Target, the F subunit of a vacuolar H+-transporting two-sector ATPase from an unclassified Spirochaetota bacterium: MLAVLGEQAALGFALTGMEVLRVRDPAAARLALREAAENAEAGLVIVEEALLAHLEGPERERLLASNRPIFIPIRIELAWVPEGQALEDDYVAKLIRHAVGYQLNIQL

Starting binder, 65 residues: SDEKEALKILAPFAGELYKDVIINIIKKVKNKDDVDDDIKEDVKEVIKNFSNALKILQEYIDEES

A model of the two together, with the target as the first chain:
């Protein structure tokens, strides 16, 4: 089971323990999606919906029609930093890492 | 402290994200008639993991209050 996400969305998945392929540009997104499509052992692949726009229409349709793995597009419009006033990216990352450390201490 | 306040801000965004993931998984799987049993087990595991992540966030916030 796997997630293909941009930078901001990947921070939100840190607490889940899910394997994340973090992509930074359209070429990386296409590569990660194609590799995920060939990975039948993944079962489910969560994908940021906006990344699908980097695939040609027929390829995108084949990917979304797959029965193994099953791709789950999600819309991500959350911003970790509010528009107009920036929280520091390091501050948010520290909070997420702290929560992950808490999970490891309770053996789940 | 400032960390407690930031976690309160973060928790609603993470909670909405995790709920949306769970909802979309259920919708996609319900629309398929012949989902393999191992994929059904993966669905259960994902829902468990995202639910546990929500609990961890809530427990962290509650401990700081």
């Amino acid at each position: 089971m796997l997630a293909v996400l941009g930078e901001q969305a990947a921070l939100g998945f840190a607490l889940t323990g899910m394997e994340v392929l973090r992509v930074r540009d359209p070429a990386a997104a296409r590569l990660a999606l194609r590799e995920a499509a060939e990975n039948a052992e993944a079962g489910l692949v969560i994908v940021e919906e906006a990344l699908l726009a980097h695939l040609e229409g027929p390829e995108r349709e084949r990917l979304l029609a797959s029965n193994r793995p099953i791709f789950i597009p999600i819309r991500i419009e959350l911003a970790w930093v509010p528009e107009g006033q920036a929280l520091e990216d390091d501050y948010v990352a520290k909070l997420i890492r702290h929560a992950v450390g808490y999970q490891l201490n309770i053996q789940l | 402290s400032d960390e407690k306040e930031a976690l309160k801000i973060l928790a609603p965004f993470a909670g909405e994200l995790y709920k949306d993931v769970i909802i979309n998984i259920i919708k996609k799987v319900k629309n398929k008639d012949d989902v393999d049993d191992d994929i059904k087990e993966d669905v259960k595991e994902v829902i468990k993991n995202f639910s546990n992540a929500l609990k961890i966030l809530q427990e962290y916030i509650d401990e700081e209050s």

The binder laid two helices, joined by a loop, across a largely hydrophobic site. This included the target's helix around Phe13, strand residues Leu44, Ile70 and Ile72, and loops bearing Arg68 and Trp80. All structures and binding outcomes here were predicted by computer, not measured.

## Round 1

The swaps were glutamate 16 to asparagine and aspartate 36 to asparagine. Glu16 had grazed target Leu78, and Asp36, in the loop, had formed a salt bridge with target Arg68. Predicted binding with the pair worsened. Neither asparagine held a contact, the binder shifted, and its Asp38 also lost Arg68. The lost charge pairing may have contributed.

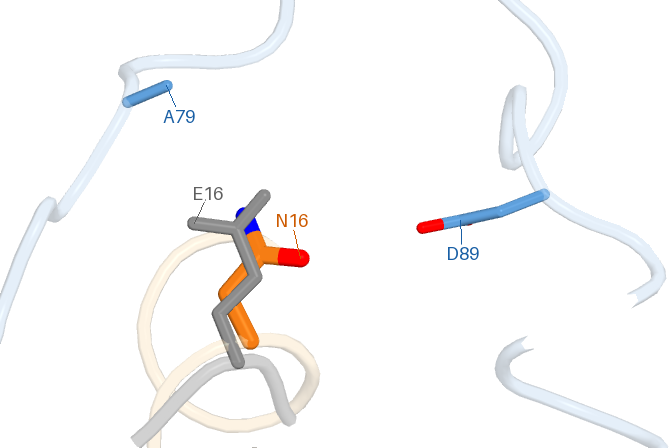
Glutamate 16 to asparagine, overlaid near target Ala79 and Asp89, with the old side chain gray, the new orange and the target blue. Dashes in these pictures mark polar contacts in a single prediction; the description keeps to bonds found in a majority of the models.

## Round 2

Phenylalanine 50 to glycine changed a second-helix residue resting on target Phe13, Thr16 and Met18. Once it was introduced, the modelled interaction weakened sharply. No reliable placement emerged, probably because glycine left that hydrophobic patch uncovered and loosened the helix.

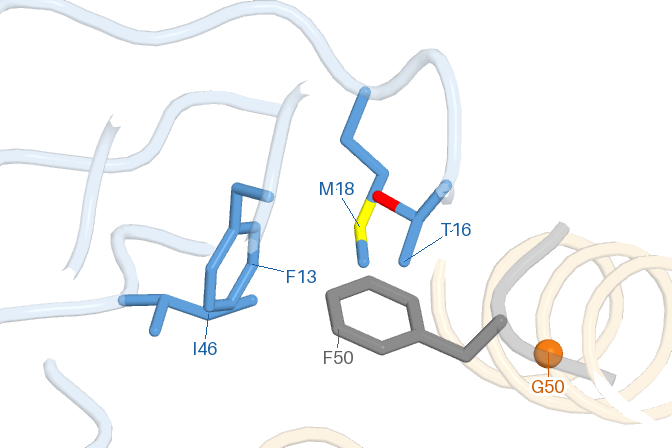
Phenylalanine 50 to glycine, with target Phe13, Thr16, Met18 and Ile46.

## Round 3

Isoleucine 56 to leucine altered a second-helix position with no lasting target contact. It seemed to leave predicted affinity about where it was. Leucine also stayed clear of the target, and the starting design remained the current lead.

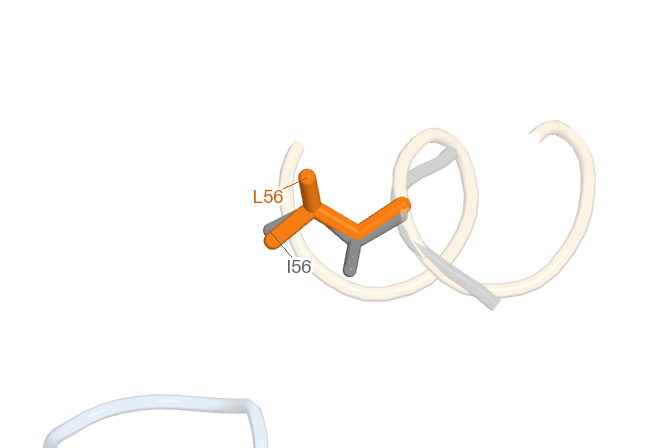
Isoleucine 56 to leucine, overlaid, with no target residue close enough to draw.

## Round 4

Aspartate 38 to serine came with alanine 53 to asparagine. Asp38 had paired with target Arg68, and Ala53 had sat against target Leu15 and Thr16. Under these swaps, computed affinity moved downward. Ser38 lost contact, Asn53 hydrogen-bonded to the backbone of target Leu15, and the binder moved. Either swap could have been responsible.

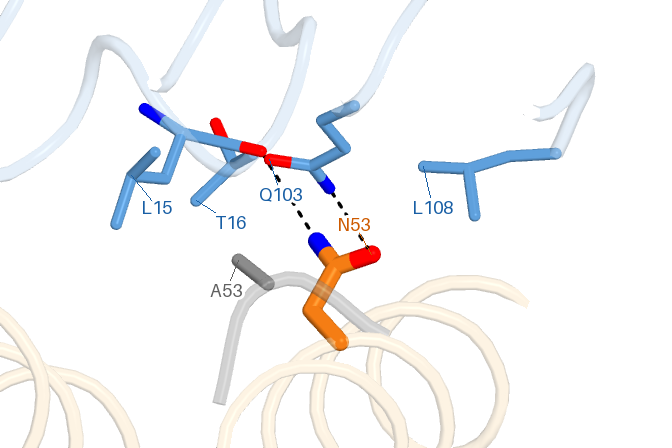
Alanine 53 to asparagine, with target Leu15, Thr16, Gln103 and Leu108.

## Round 5

Leucine 17 to valine and valine 21 to leucine both fell in the first helix. Leu17 had touched target Gly12, Phe13 and Ile76, and Val21 target Phe13 and Ile74. Predicted binding worsened, and the binder's placement became uncertain. Both positions stayed hydrophobic, so shape may have mattered.

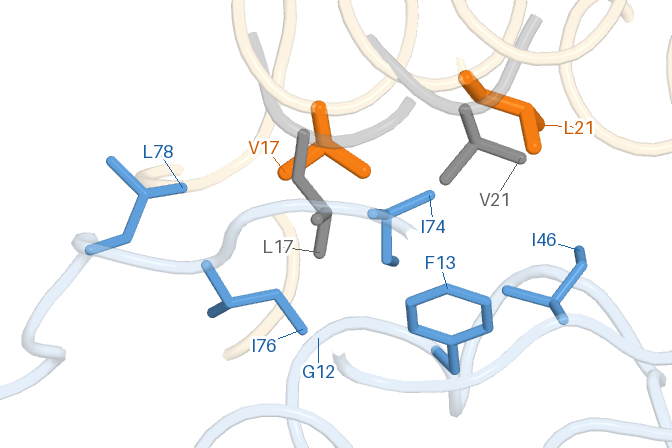
Leucine 17 to valine and valine 21 to leucine, laid on the earlier pose near target Gly12, Phe13, Ile74 and Ile76.

## Round 6

Leucine 7 to phenylalanine enlarged a first-helix residue that had no consistent contact. Once it was made, the modelled interaction persisted essentially unaltered. The ring reached target Ala99 in a shifted pose, apparently too small a gain to matter.

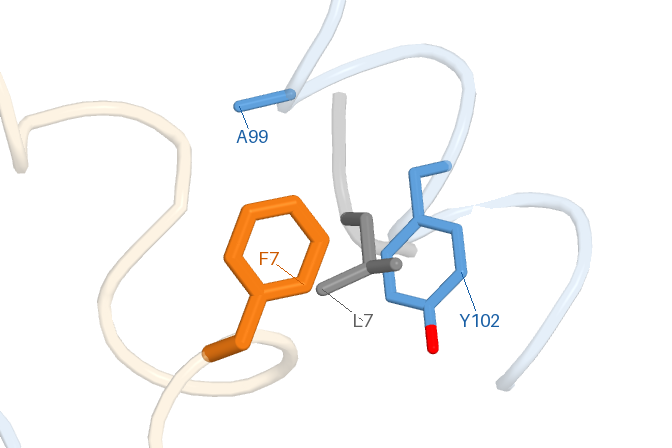
Leucine 7 to phenylalanine, overlaid near target Ala99 and Tyr102.

## Round 7

Tyrosine 18 to lysine accompanied valine 46 to alanine. Tyr18 had hydrogen-bonded to the backbone of target Gly12 and leaned on target Thr16, while Val46 had touched target Met1 and Met18. The pair appeared to leave predicted affinity far lower. No dependable pose remained, plausibly because both helices lost packing at once.

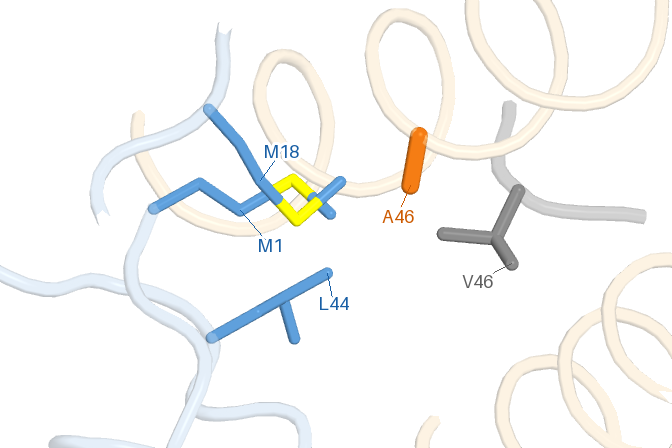
Valine 46 to alanine, with target Met1, Met18 and Leu44.

## Round 8

Isoleucine 56 to threonine and tyrosine 60 to threonine changed late second-helix residues, neither in regular contact. Under them, computed affinity hardly moved. Only Thr60 met the target, at Tyr102, suggesting this end contributed little.

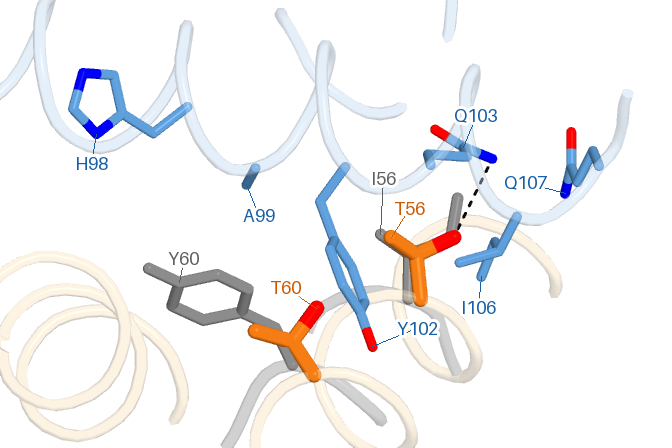
Isoleucine 56 to threonine and tyrosine 60 to threonine, near target His98, Ala99, Tyr102 and Gln103.

## Round 9

The swaps were glutamate 3 to methionine and asparagine 24 to serine, in the first helix. Glu3 had lacked a stable contact, and Asn24 had brushed target Ile72, Pro73 and Ile74. Predicted binding improved, and this became the current lead. The binder shifted, with Met3 lying against target Ala99 and Gln103 and Ser24 still only brushing the strand. The new nonpolar packing was a plausible cause, though neither swap was tested alone.

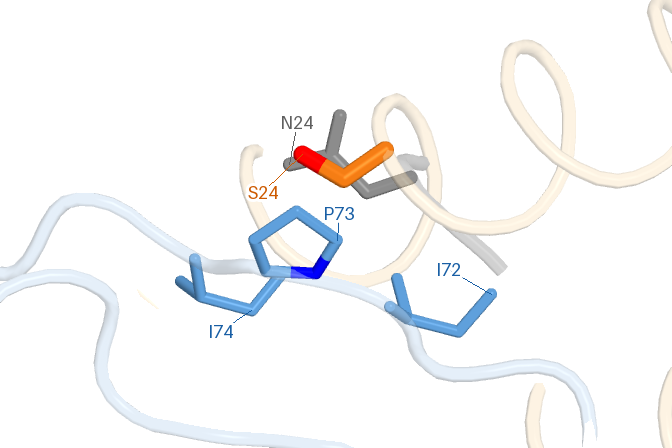
Asparagine 24 to serine, with target Ile72, Pro73 and Ile74.

## Round 10

Alanine 6 to arginine joined phenylalanine 13 to methionine, also in the first helix. Ala6 had skimmed target Leu95, Ile96 and Ala99, and the binder's Phe13 had rested on target Ala79 and Trp80. With both introduced, the modelled interaction stayed much the same, and neither was kept. Arg6 hydrogen-bonded to target Tyr91 and the Trp80 backbone, while Met13 moved to target Leu78. Gains may have offset losses.

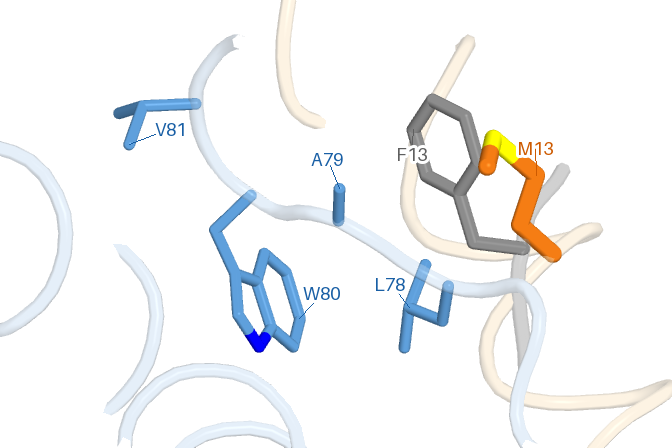
Phenylalanine 13 to methionine, with target Leu78, Ala79, Trp80 and Val81.

## Round 11

Leucine 17 to asparagine put a polar group where leucine had met target Gly12, Phe13 and Ile76. It seemed to leave predicted affinity level, and the current lead stood. Asn17 still touched target Phe13 and Ile76 and hydrogen-bonded to the target's Glu77 backbone, perhaps compensating for the smaller hydrophobic surface.

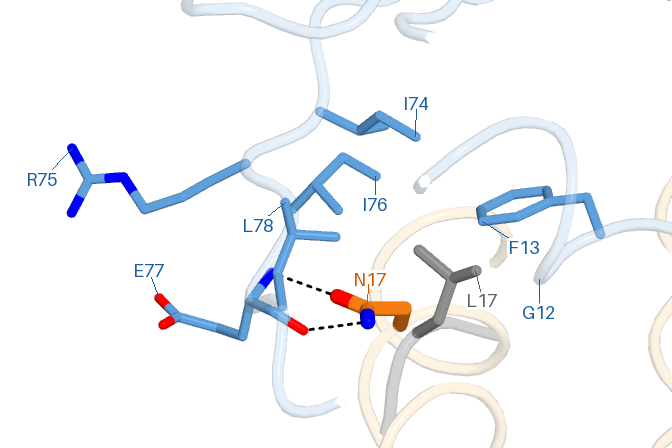
Leucine 17 to asparagine, near target Gly12, Phe13, Ile76 and Glu77.

## Round 12

Leucine 17 to asparagine returned, with asparagine 49 to methionine in the second helix. Leu17 had the same contacts as before, and Asn49 had grazed target Thr16. Under the pair, computed affinity moved upward, making this the current lead. Asn17 again bonded to the target's Glu77 backbone, and Met49 covered target Gly17 and Met18. Since Asn17 alone had been neutral, methionine's added packing probably made the difference.

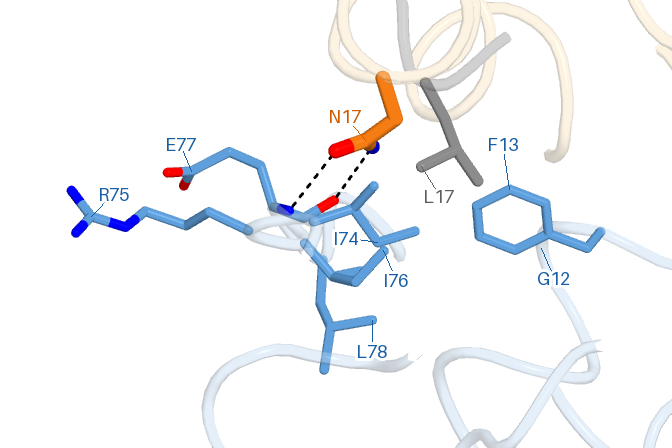
Leucine 17 to asparagine, near target Phe13, Ile74, Ile76 and Glu77.

## Round 13

Aspartate 2 to glutamine came with phenylalanine 13 to methionine. Asp2 had lightly touched target Leu95, His98 and Ala99, and the binder's Phe13 now sat among target Gly12, Phe13, Ile76, Leu78 and Trp80. Predicted binding worsened. Gln2 held no contact and Met13 lay on target Ala79, suggesting that methionine could not fill the ring's place, though Gln2 may have shared the blame.

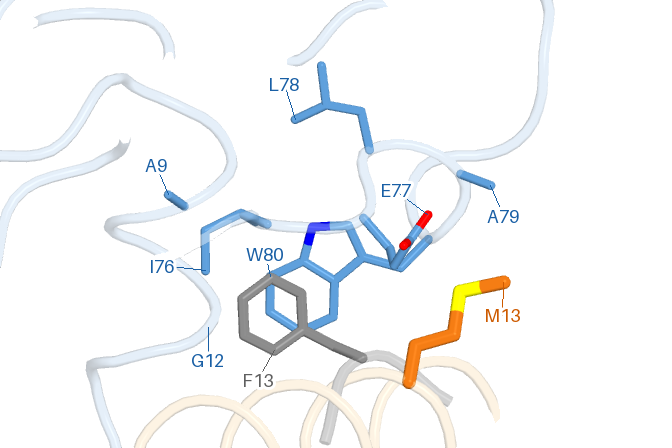
Phenylalanine 13 to methionine, near target Gly12, Ile76, Ala79 and Trp80.

## Round 14

The swaps were tyrosine 18 to leucine and aspartate 36 to tryptophan. Tyr18 had bonded to the target's Gly12 backbone and touched its Phe13 and Thr16, while Asp36 had paired with target Arg68. Once they were introduced, the modelled interaction weakened greatly. The binder shifted, leaving Leu18 grazing target Gln103 and Trp36 without a partner. Neither side chain could reproduce the polar link it replaced, a likely cause.

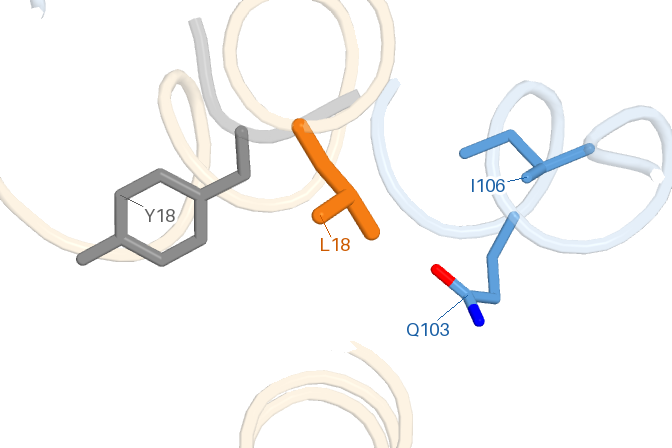
Tyrosine 18 to leucine, overlaid near target Gln103 and Ile106.

## Round 15

Phenylalanine 13 to methionine was paired with phenylalanine 50 to lysine. The first ring had sat between target Gly12 and Trp80, the second on target Phe13, Thr16, Met18 and Ile46. This appeared to leave predicted affinity far lower. No credible pose emerged, consistent with losing both rings and putting a charge on a hydrophobic patch.

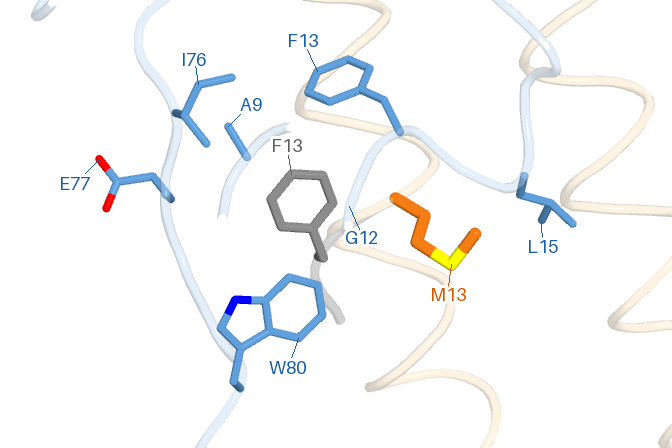
Phenylalanine 13 to methionine, laid on the earlier pose near target Gly12, Phe13, Ile76 and Trp80.

## Round 16

Asparagine 17 to arginine accompanied phenylalanine 50 to arginine. Asn17 had engaged target Ile76 and Glu77, and Phe50 the patch around target Met18. Under these swaps, computed affinity dropped steeply. In a shifted pose, Arg17 formed a salt bridge with target Glu77 but neared the like-charged target Arg75, and Arg50 merely brushed target Gln103. Losing Phe50 could have sufficed, judging by round 2.

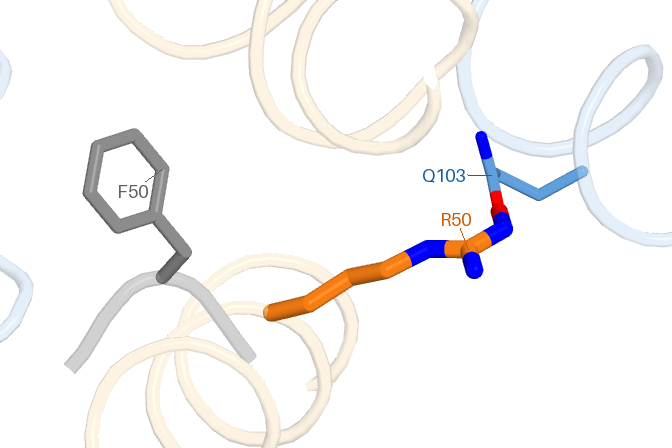
Phenylalanine 50 to arginine, overlaid near target Gln103.

## Round 17

Methionine 49 to isoleucine changed the residue covering target Gly17 and Met18. Predicted binding worsened markedly. Ile49 touched target Thr16 and Met18, and the binder shifted, its Ile9 leaving target Trp80. Branching near the backbone may have fitted poorly where unbranched methionine and asparagine were tolerated, though the local contacts did not explain so large a drop.

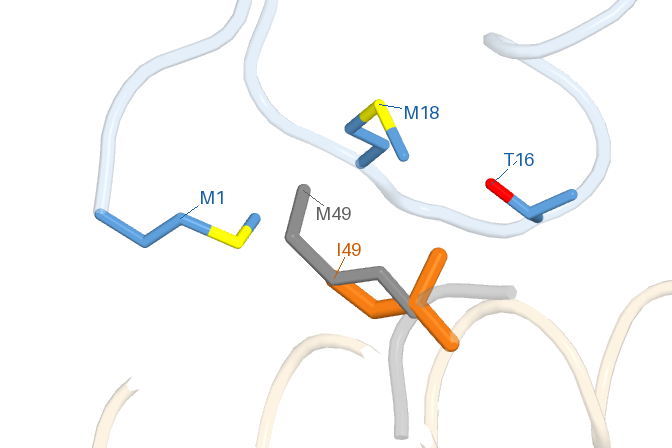
Methionine 49 to isoleucine, overlaid near target Met1, Thr16 and Met18.

## Round 18

Aspartate 38 to valine replaced a salt-bridge partner of target Arg68 at the start of the second helix. Once it was introduced, the modelled interaction strengthened, and this became the current lead. Val38 lay against Arg68, which stayed paired with the binder's Asp36. Binder Lys28 and Asp42 gained hydrogen bonds to the backbone of target Phe71 and Met1, respectively. Valine may have supplied packing that serine, in round 4, could not.

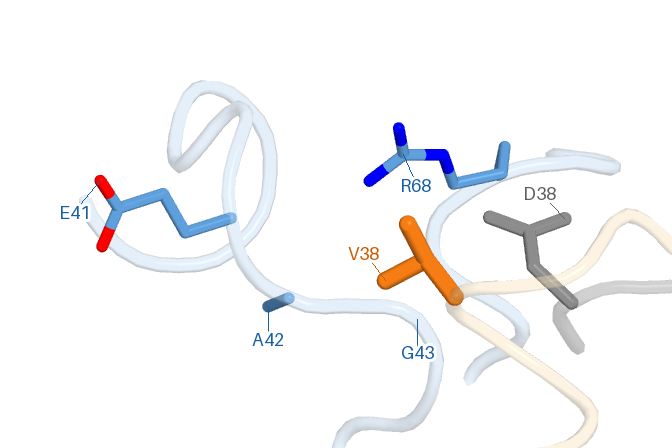
Aspartate 38 to valine, with target Glu41, Ala42, Gly43 and Arg68.

## Round 19

Alanine 6 to arginine and phenylalanine 13 to methionine were tried again. Ala6 now touched target Ile96, and the binder's Phe13 contacted target Ala9, Gly12, Phe13, Ile76 and Trp80. The pair appeared to leave predicted affinity far lower. Arg6 bonded to the target's Trp80 backbone, Met13 lay on target Leu78, and the binder shifted, its Met3 losing target Ala99 and Gln103. Swaps tolerated in round 10 probably cost more once this helix was closely seated.

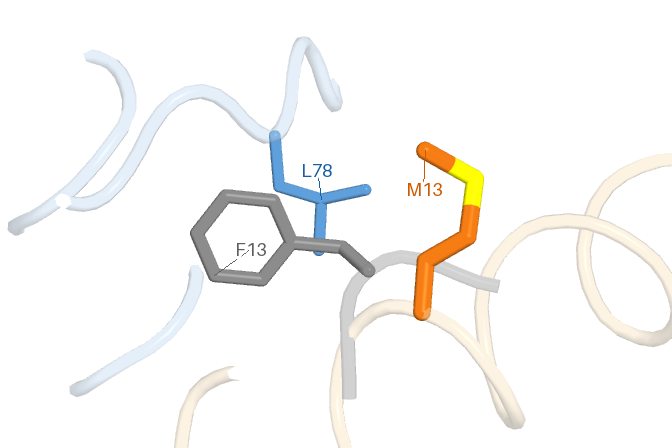
Phenylalanine 13 to methionine, overlaid near target Leu78.

## What the predictions favored

The best design came from round 18 and carried Met3, Asn17, Ser24, Val38 and Met49. It was predicted to bind far better than the start, with a confidently modelled interface.

Final binder: SDMKEALKILAPFAGENYKDVIISIIKKVKNKDDVDDVIKEDVKEVIKMFSNALKILQEYIDEES

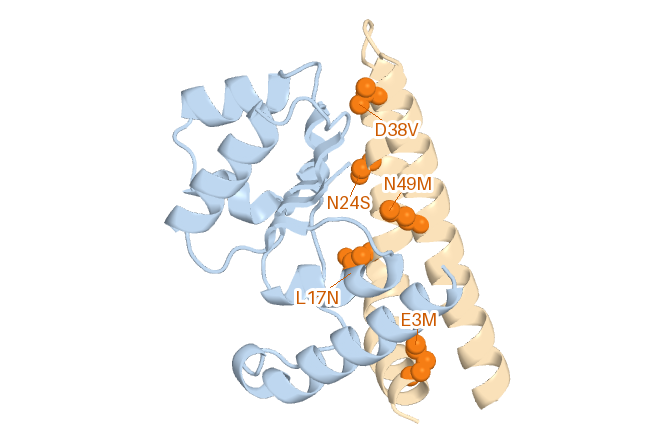
The final complex, with the target pale blue, the binder pale orange and side chains changed from the start as orange spheres.

The predictions favored an aromatic core around the target's Gly12 to Met18 stretch. Binder Phe50 had the clearest support. Phe13, reaching target Trp80, and Tyr18, bonding to the target's Gly12 backbone, also looked important, though they were only changed in pairs.

Around that core, they favored flexible methionine at binder position 49 and possibly 3, and valine at 38 against target Arg68, with Asp36 retained for the salt bridge. Position 17 accepted leucine or a backbone-bonding asparagine, while 7, 56 and 60 tolerated change in the starting design.

They argued against glycine or positive charge at 50, isoleucine at 49, and giving up the rings at 13 and 18 in a well-seated binder.